User: My target is the gamma subunit of sarcosine oxidase from Hyphomicrobiales, possibly just one domain, and my binder is a nanobody.

Target: MAENAKKPSEGLEPSEGLTPPERRTPLALRQSVEGAPGTLRLAETPFAGKFILRLDPARGGEAFREAAGLDLPAAPLMSVVNGERVVFWLGPDEFLLLVPEAEAAAFAEGVEKGLAGEHHQLVDVSDYYTAIEISGRKAREALMKLTTLDLHPRGFPVGCVAGSNFARAQGWLWLEHGEEETARFRLYVRWSMADYLWCVLADAGREWGVPEQIPAADETFLTESVHSKKA

Starting nanobody: EVQLVESGGGLVQPGGSLTLSCAASGFTVSDYIMAWYRQAPGKKRELVAAIDDDGITEYMDSVKGRFTISRDNAKNSVYLQMNSLRAEDTAVYYCARVNLGTDADISWGQGTLVTVSS

Structure prediction before any mutation:
């Protein structure tokens, strides 16, 4: 194994030609789960480069487009996609940038270079968020048990992204693909809430046969009341 | 004004221990993710440990079982207990306040040097 951060608990081998051990998310040990065929599937998406960009789009949007190869979304609830690059609107001057992990360093460098003449801030948040894929013909119904967002297809079409609480977890919900019967959502959440939300989503799908998910055991994980939720 | 002041760095032998402290002002540490990063010469700054607003912790794999992040809300401070130190832990360690809300940013302290050398 390479001399990367993942060494003490894993085997150690020369790293020539090998993929180094990756950082683990809170869901790294969870296998995907599914209820009755086609009803509801939960899976963690692969690692991605994730960046929060603050930029006045009226002043820097063109420079961003030239550097990143896609436009910033212009309005709430919008996403913009070009290939595997995605941008979510988070606020009038705040955006979430999503790119394949292998491209993340070069992408961030290119954006910083292209925006050098503009007031901006680019923050690497890759290590603080993970994503749960929620898909199937019951995906909207399962999510509606957890959030007050209007997820009916007219109110939440493909490409729509919105922030909300999902049970006790705050997150950004994106409808990436699919019609009503084949919807595929991604829910971006802080890693500290990821396992909780996984279990709650699985519970929401119990009526369609999703197996119960037991909260992960963690030697440092404490469920004491001293752990209070923000808000 | 947000301020993060690290202390506790120094020279220590392999296998030794150090406690880093981060005194925060201008904000309440329990409202944010608080983190320790480190930067070795010639390397990029990397996340070492984080504690979120609910007190849930996360560690890079190479420090799990050796380092412990904690916070004291009454003192508005964050700590990194470093045990079983190794030469590869040599770096400047930075305390960070991480805001992942709609105004995401990372605020950094000045850093404290940890040198692990025999």
């Amino acid at each position: 194994m390479a001399e990367n951060a993942k060494k003490p608990s894993e085997g150690l081998e020369p790293s020539e030609g090998l993929t180094p051990p990756e950082r683990r998310t809170p869901l790294a040990l969870r296998q995907s789960v599914e209820g009755a065929p086609g009803t509801l599937r939960l899976a963690e998406t692969p690692f991605a480069g994730k960046f929060i960009l603050r930029l006045d789009p009226a002043r820097g949007g063109e420079a961003f487009r030239e550097a990143a190869g896609l436009d910033l979304p212009a309005a709430p609830l919008m996403s913009v996609v070009n290939g595997e690059r995605v941008v979510f609107w988070l606020g009038p001057d705040e955006f979430l940038l999503l790119v394949p992990e292998a491209e993340a360093a070069a992408f961030a460098e290119g954006v910083e270079k292209g925006l050098a003449g503009e007031h901006h801030q680019l923050v690497d948040v890759s290590d603080y968020y993970t994503a749960i894929e929620i898909s199937g013909r019951k995906a909207r119904e399962a999510l509606m048990k957890l959030t007050t967002l209007d997820l009916h297809p007219r109110g939440f079409p493909v490409g729509c992204v919105a922030g909300s609480n999902f049970a006790r977890a705050q997150g950004w919900l994106w409808l990436e693909h699919g019609e009503e019967e084949t919807a595929r959502f991604r829910l971006y959440v802080r890693w500290s809430m990821a396992d909780y939300l996984w279990c709650v989503l699985a519970d929401a799908g119990r009526e369609w046969g999703v197996p119960e998910q037991i909260p992960a055991a963690d030697e440092t994980f404490l469920t004491e009341s001293v752990h209070s939720k923000k808000a | 004004e947000v301020q993060l002041v690290e202390s506790g760095g120094g020279l220590v032998q392999p296998g030794g221990s150090l406690t880093l402290s981060c005194a925060a002002s201008g904000f309440t540490v329990s409202d944010y993710i608080m983190a320790w990063y480190r930067q070795a010469p010639g390397k990029k700054r990397e996340l070492v440990a984080a504690i979120d607003d609910d007190g849930i912790t996360e560690y890079m794999d190479s420090v799990k079982g050796r380092f412990t992040i904690s916070r004291d809300n009454a003192k508005n401070s964050v700590y990194l207990q470093m045990n079983s130190l190794r030469a590869e832990d040599t770096a400047v360690y930075y305390c960070a306040r991480v805001n992942l809300g709609t105004d995401a940013d990372i605020s950094w302290g000045q850093g404290t040097l940890v040198t692990v050398s025999s």

Where is the site?

Model: It spans target strands (Ile52, Arg54, Glu94, Gln121, Val123, Arg190), loops (Arg24, Asp93, Asp127, Tyr128) and a helix (Trp191, Ser192). Numbering runs sequentially along each chain, with no antibody scheme. All structures and outcomes here are computed predictions, unchecked by experiment.

User: Does L100R make it a better binder?

Model: No, a worse one, by prediction. Neither leucine nor arginine at this CDR3 position gives a reliable pose, so contacts cannot explain why.

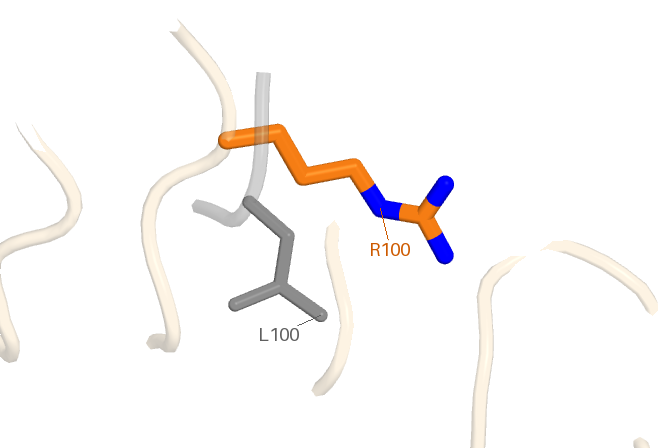
L100R, with the old binder laid onto the new pose and no target residue near enough to draw; close-ups show old side chains gray, new ones orange and target residues blue. Dashes in these pictures mark polar contacts in a single prediction; the text goes by what most predictions agree on, which may be fewer bonds.

User: How does V98L compare with the start in affinity?

Model: It is predicted to fall short. This CDR3 mutant also lacks a dependable placement, leaving the cause open.

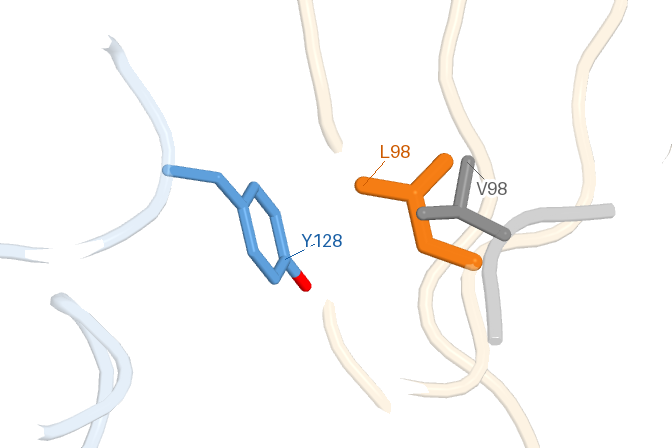
V98L beside target Tyr128.

User: Is I106L harmful or helpful?

Model: Harmful, the predictions suggest. This CDR3 change only moves a side-chain branch, and there are still no trustworthy contacts to interpret.

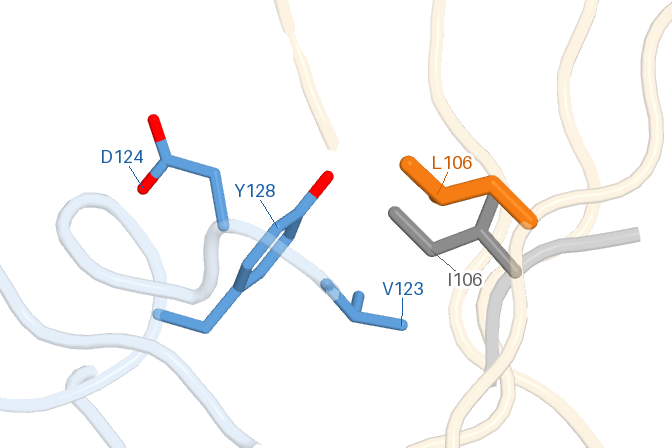
I106L with target Val123, Asp124 and Tyr128.

User: How would D103R change the interaction?

Model: It is expected to strengthen it greatly, and this mutant becomes the baseline. A credible pose appears, with CDR3's Arg103 forming a salt bridge to target Asp93. It also lies against target Arg54, despite their like charges, and hydrogen-bonds to it through its own backbone. The old aspartate may have been repelled by target Asp93 and Glu94.

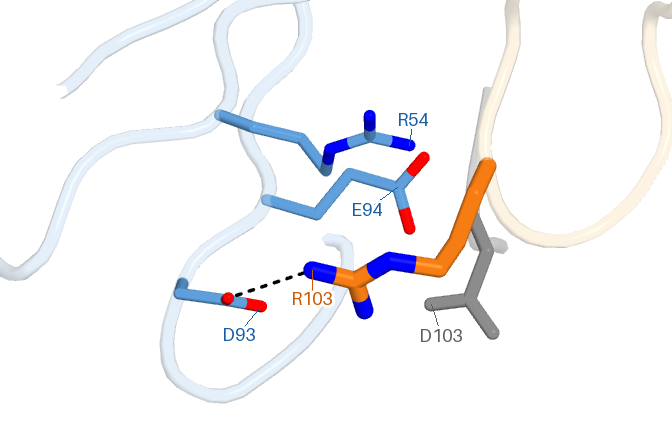
D103R with target Arg54, Asp93 and Glu94.

User: Predict the consequence of T57R+T102D+D105S for target engagement.

Model: Weaker engagement is predicted. Binder positions 57 and 102 stay marginal, while Ser105 only grazes target Val123 and loses Asp105's hydrogen bond to target Gln121. The pose shifts and binder Arg103 loses its salt bridge. Those losses may explain it, but no single change can be blamed.

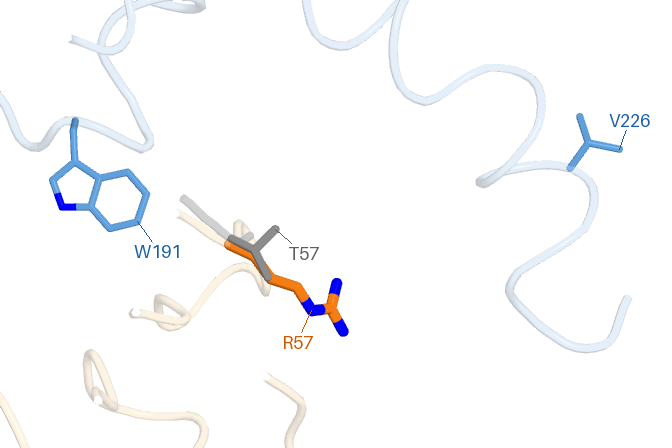
T57R with target Trp191 and Val226.

User: Does E58R leave binding intact?

Model: Yes, and it improves predicted binding, so it joins the baseline. In CDR2, Glu58 simply rests against target Trp191. Arg58 keeps that contact and hydrogen-bonds to the backbone of target Arg24 and Asp127, while a shifted pose brings binder Ile33 against Trp191. Arginine can donate hydrogen bonds to backbone carbonyls, and its charge probably suits the acidic Asp127 better.

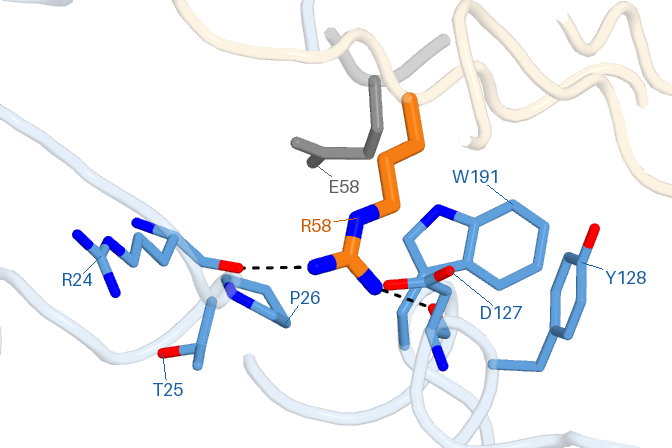
E58R with target Arg24, Asp127 and Trp191.

User: Does V98I+A104V+D105I make a better binder?

Model: No, a far worse one in the modelling. In the baseline, Val98 touches target Tyr128, Ala104 touches target Ile52, and Asp105 skims target Gln121 and Val123. The mutant has no reliable pose. Added branched bulk may crowd CDR3, though the changes cannot be separated.

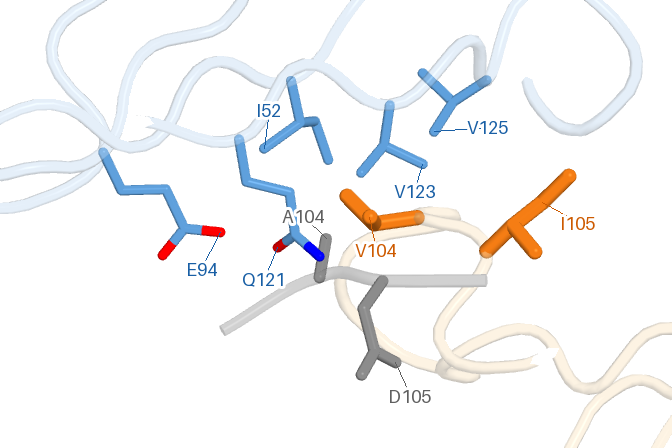
A104V+D105I laid onto the earlier pose, with target Ile52, Glu94, Gln121 and Val123.

User: How does I56Y compare with the baseline in affinity?

Model: Its predicted affinity matches closely, so the baseline stays. CDR2's Ile56 contacts target Ser192 and Phe221, whereas Tyr56, in a shifted pose, contacts Ser192 and Trp191. Trading one aromatic neighbour for another seems an even exchange.

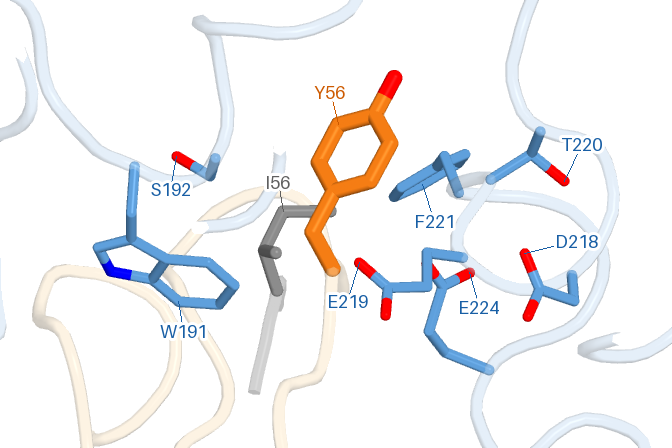
I56Y with target Trp191, Ser192 and Phe221.

User: Is V98P harmful or helpful?

Model: Very harmful, by prediction. Binder Val98 sits against target Tyr128, and with proline the nanobody cannot be placed with confidence. Proline restricts the backbone and lacks an amide hydrogen, so it may distort the base of CDR3.

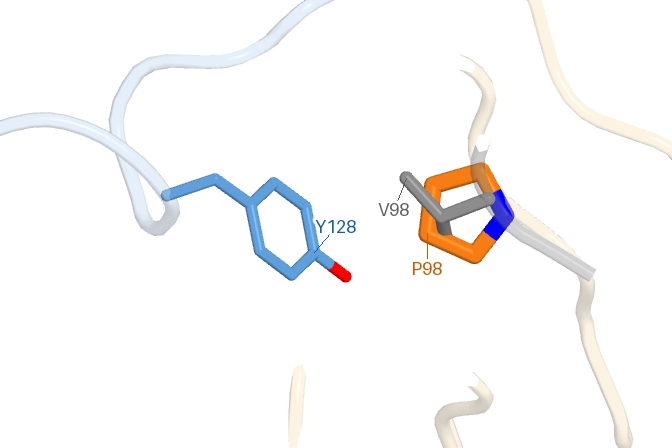
V98P laid onto the earlier pose, beside target Tyr128.

User: How would I56Y+T102P+D105T change the interaction?

Model: It would strengthen the modelled interaction, and all three changes carry forward. Tyr56 keeps target Ser192 but loses Phe221, while binder positions 102 and 105 stay peripheral. The pose shifts, bringing binder Lys44 against target Ala105 and binder Ala104 against target Val123. Since I56Y alone is neutral, the other changes or the combination probably matter; proline might stiffen CDR3.

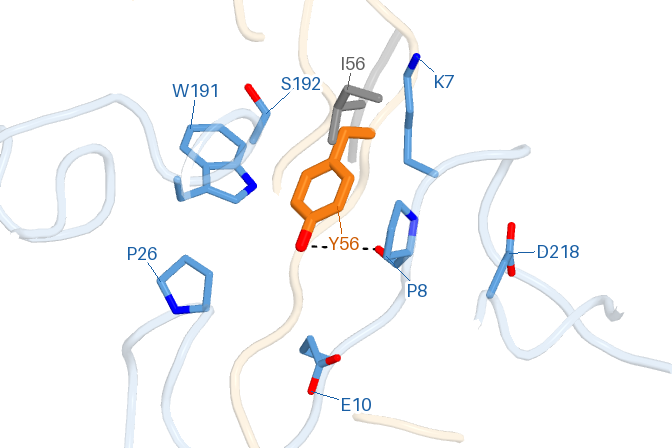
I56Y with target Pro26, Trp191 and Ser192.

User: Predict the consequence of Y56T for engagement.

Model: Expect weaker engagement. Thr56 keeps tyrosine's contact with target Ser192 and adds Trp191, but the pose moves and binder Ile33 loses Trp191. A larger side chain, whether isoleucine or tyrosine, may support that arrangement better.

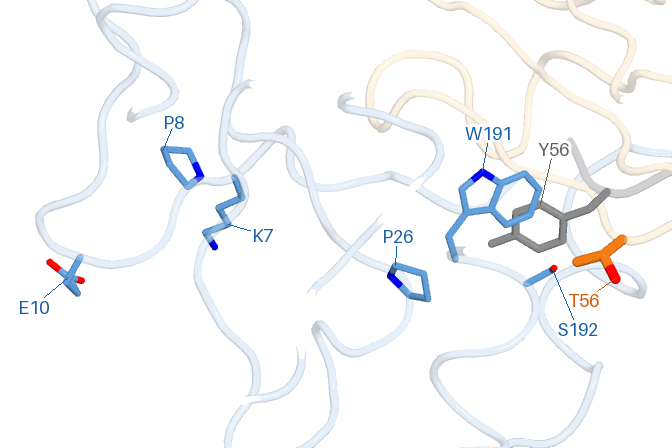
Y56T with target Pro26, Trp191 and Ser192.

User: Does L100E leave binding intact?

Model: No, it severely impairs predicted binding. Binder Leu100 nestles among target Val125, Tyr128, Tyr129 and Arg190, and glutamate leaves no credible pose. Burying a charge in this largely hydrophobic patch probably costs more than pairing with Arg190 could repay.

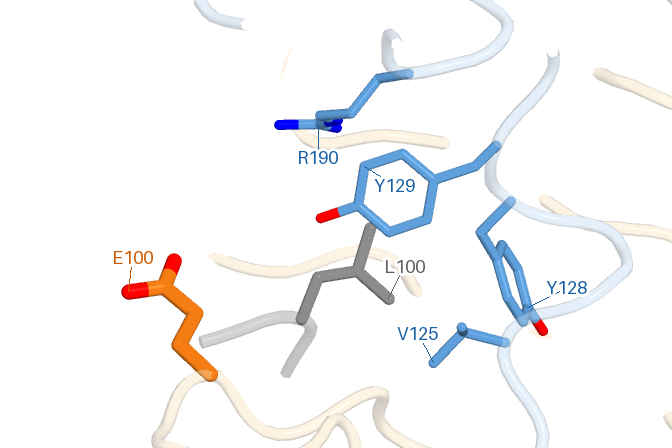
L100E laid onto the earlier pose, with target Val125, Tyr128, Tyr129 and Arg190.

User: Does Y56L+R103I+A104S make a better binder?

Model: No, a much worse one is predicted. In the baseline, Tyr56 meets target Ser192, Arg103 engages target Arg54, Asp93 and Glu94, and Ala104 touches target Ile52 and Val123. The mutant has no dependable pose. Losing Arg103 is a plausible cause, given D103R, but this mutant does not isolate it.

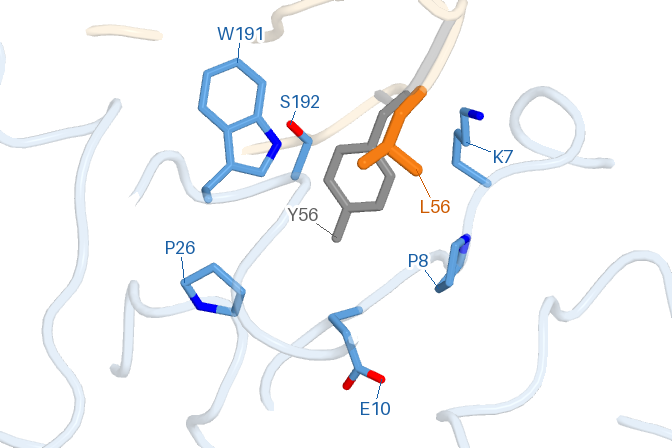
Y56L laid onto the earlier pose, with target Pro26, Trp191 and Ser192.

User: How does D52E+D53E+T105D compare with the baseline in affinity?

Model: It is predicted to outperform the baseline, and replaces it. Both longer CDR2 acids keep their salt bridges to target Arg190, and Glu52 retains a hydrogen bond to target Ser192 but leaves Trp191. Restored Asp105 hydrogen-bonds to target Gln121, which threonine only brushes.

As the pose shifts, binder Asp61 bonds to target Arg24's backbone in place of binder Arg58, and the backbone of binder Ala104 bonds to target Glu94. Binder Ile33 and Ala50 lose target Trp191. The new polar contacts may outweigh the lost packing, though credit belongs to the set.

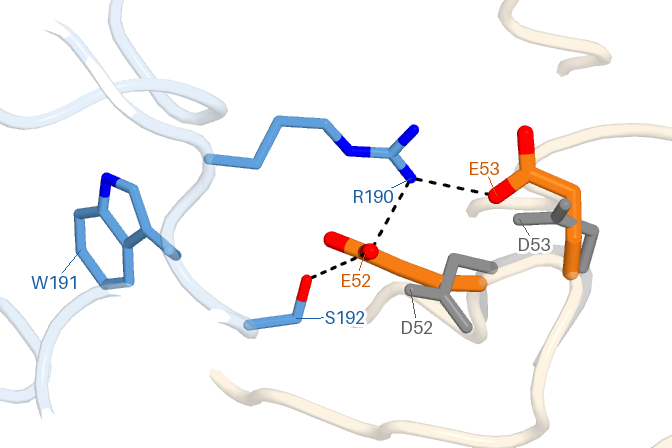
D52E+D53E with target Arg190, Trp191 and Ser192.

User: Is A50G+D54N+A104R harmful or helpful?

Model: Very harmful, according to the predictions. Gly50 loses alanine's faint contact with target Tyr128, and binder position 54 has no lasting contact either way. Arg104 keeps target Ile52, adds Trp172 and forms a salt bridge with Glu94, but gives up Val123 and the backbone bond to Glu94. The pose shifts, breaking binder Asp61's bond to target Arg24's backbone and parting binder Leu100 from target Val125. Arginine may be too bulky here, although glycine could also loosen CDR2.

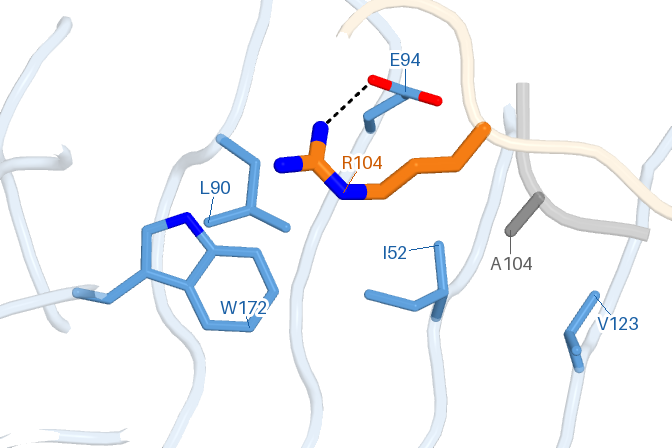
A104R with target Ile52, Glu94, Val123 and Trp172.

User: Which design is best overall?

Model: The one carrying D52E+D53E+I56Y+E58R+T102P+D103R. It has a confidently modelled interface and is predicted to be far better than the start.

Final nanobody: EVQLVESGGGLVQPGGSLTLSCAASGFTVSDYIMAWYRQAPGKKRELVAAIEEDGYTRYMDSVKGRFTISRDNAKNSVYLQMNSLRAEDTAVYYCARVNLGPRADISWGQGTLVTVSS

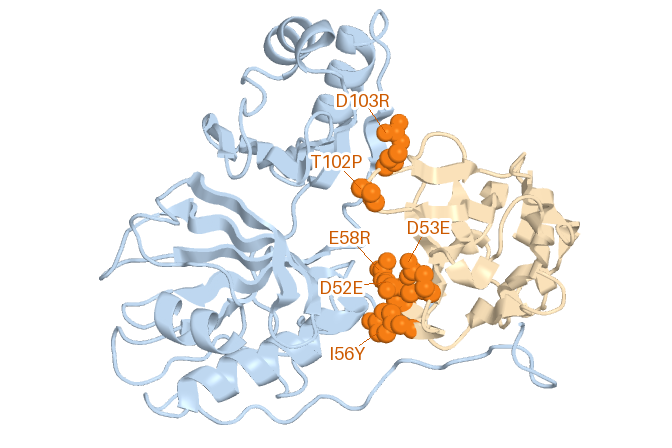
The whole final complex, with the target pale blue, the binder pale orange and side chains that differ from the start as orange spheres.

User: What does this target want from a binder?

Model: The predictions favor a hydrophobic centre with a polar rim. Binder Ile33, Leu47, Val98 and Leu100 surround target Tyr128, which hydrogen-bonds to binder Tyr37, while binder Ala104 and Ile106 cover target Val123.

At the rim, they favor acids at binder positions 52 and 53 facing target Arg190, a sizeable residue at 56 beside target Ser192, arginine at 58 reaching target Asp127's backbone, and aspartate at 105 for target Gln121. Framework Asp61 and Arg71 pair with target Arg24 and Glu224, respectively. Arginine at binder position 103 gives the largest predicted gain, although its salt bridge to target Asp93 is absent from the final pose, where it lies against target Arg54.

The predictions argue against a charge at binder position 100 and proline at 98. Less certainly, because those changes come in groups, they also discourage enlarging Ala104 or removing Arg103.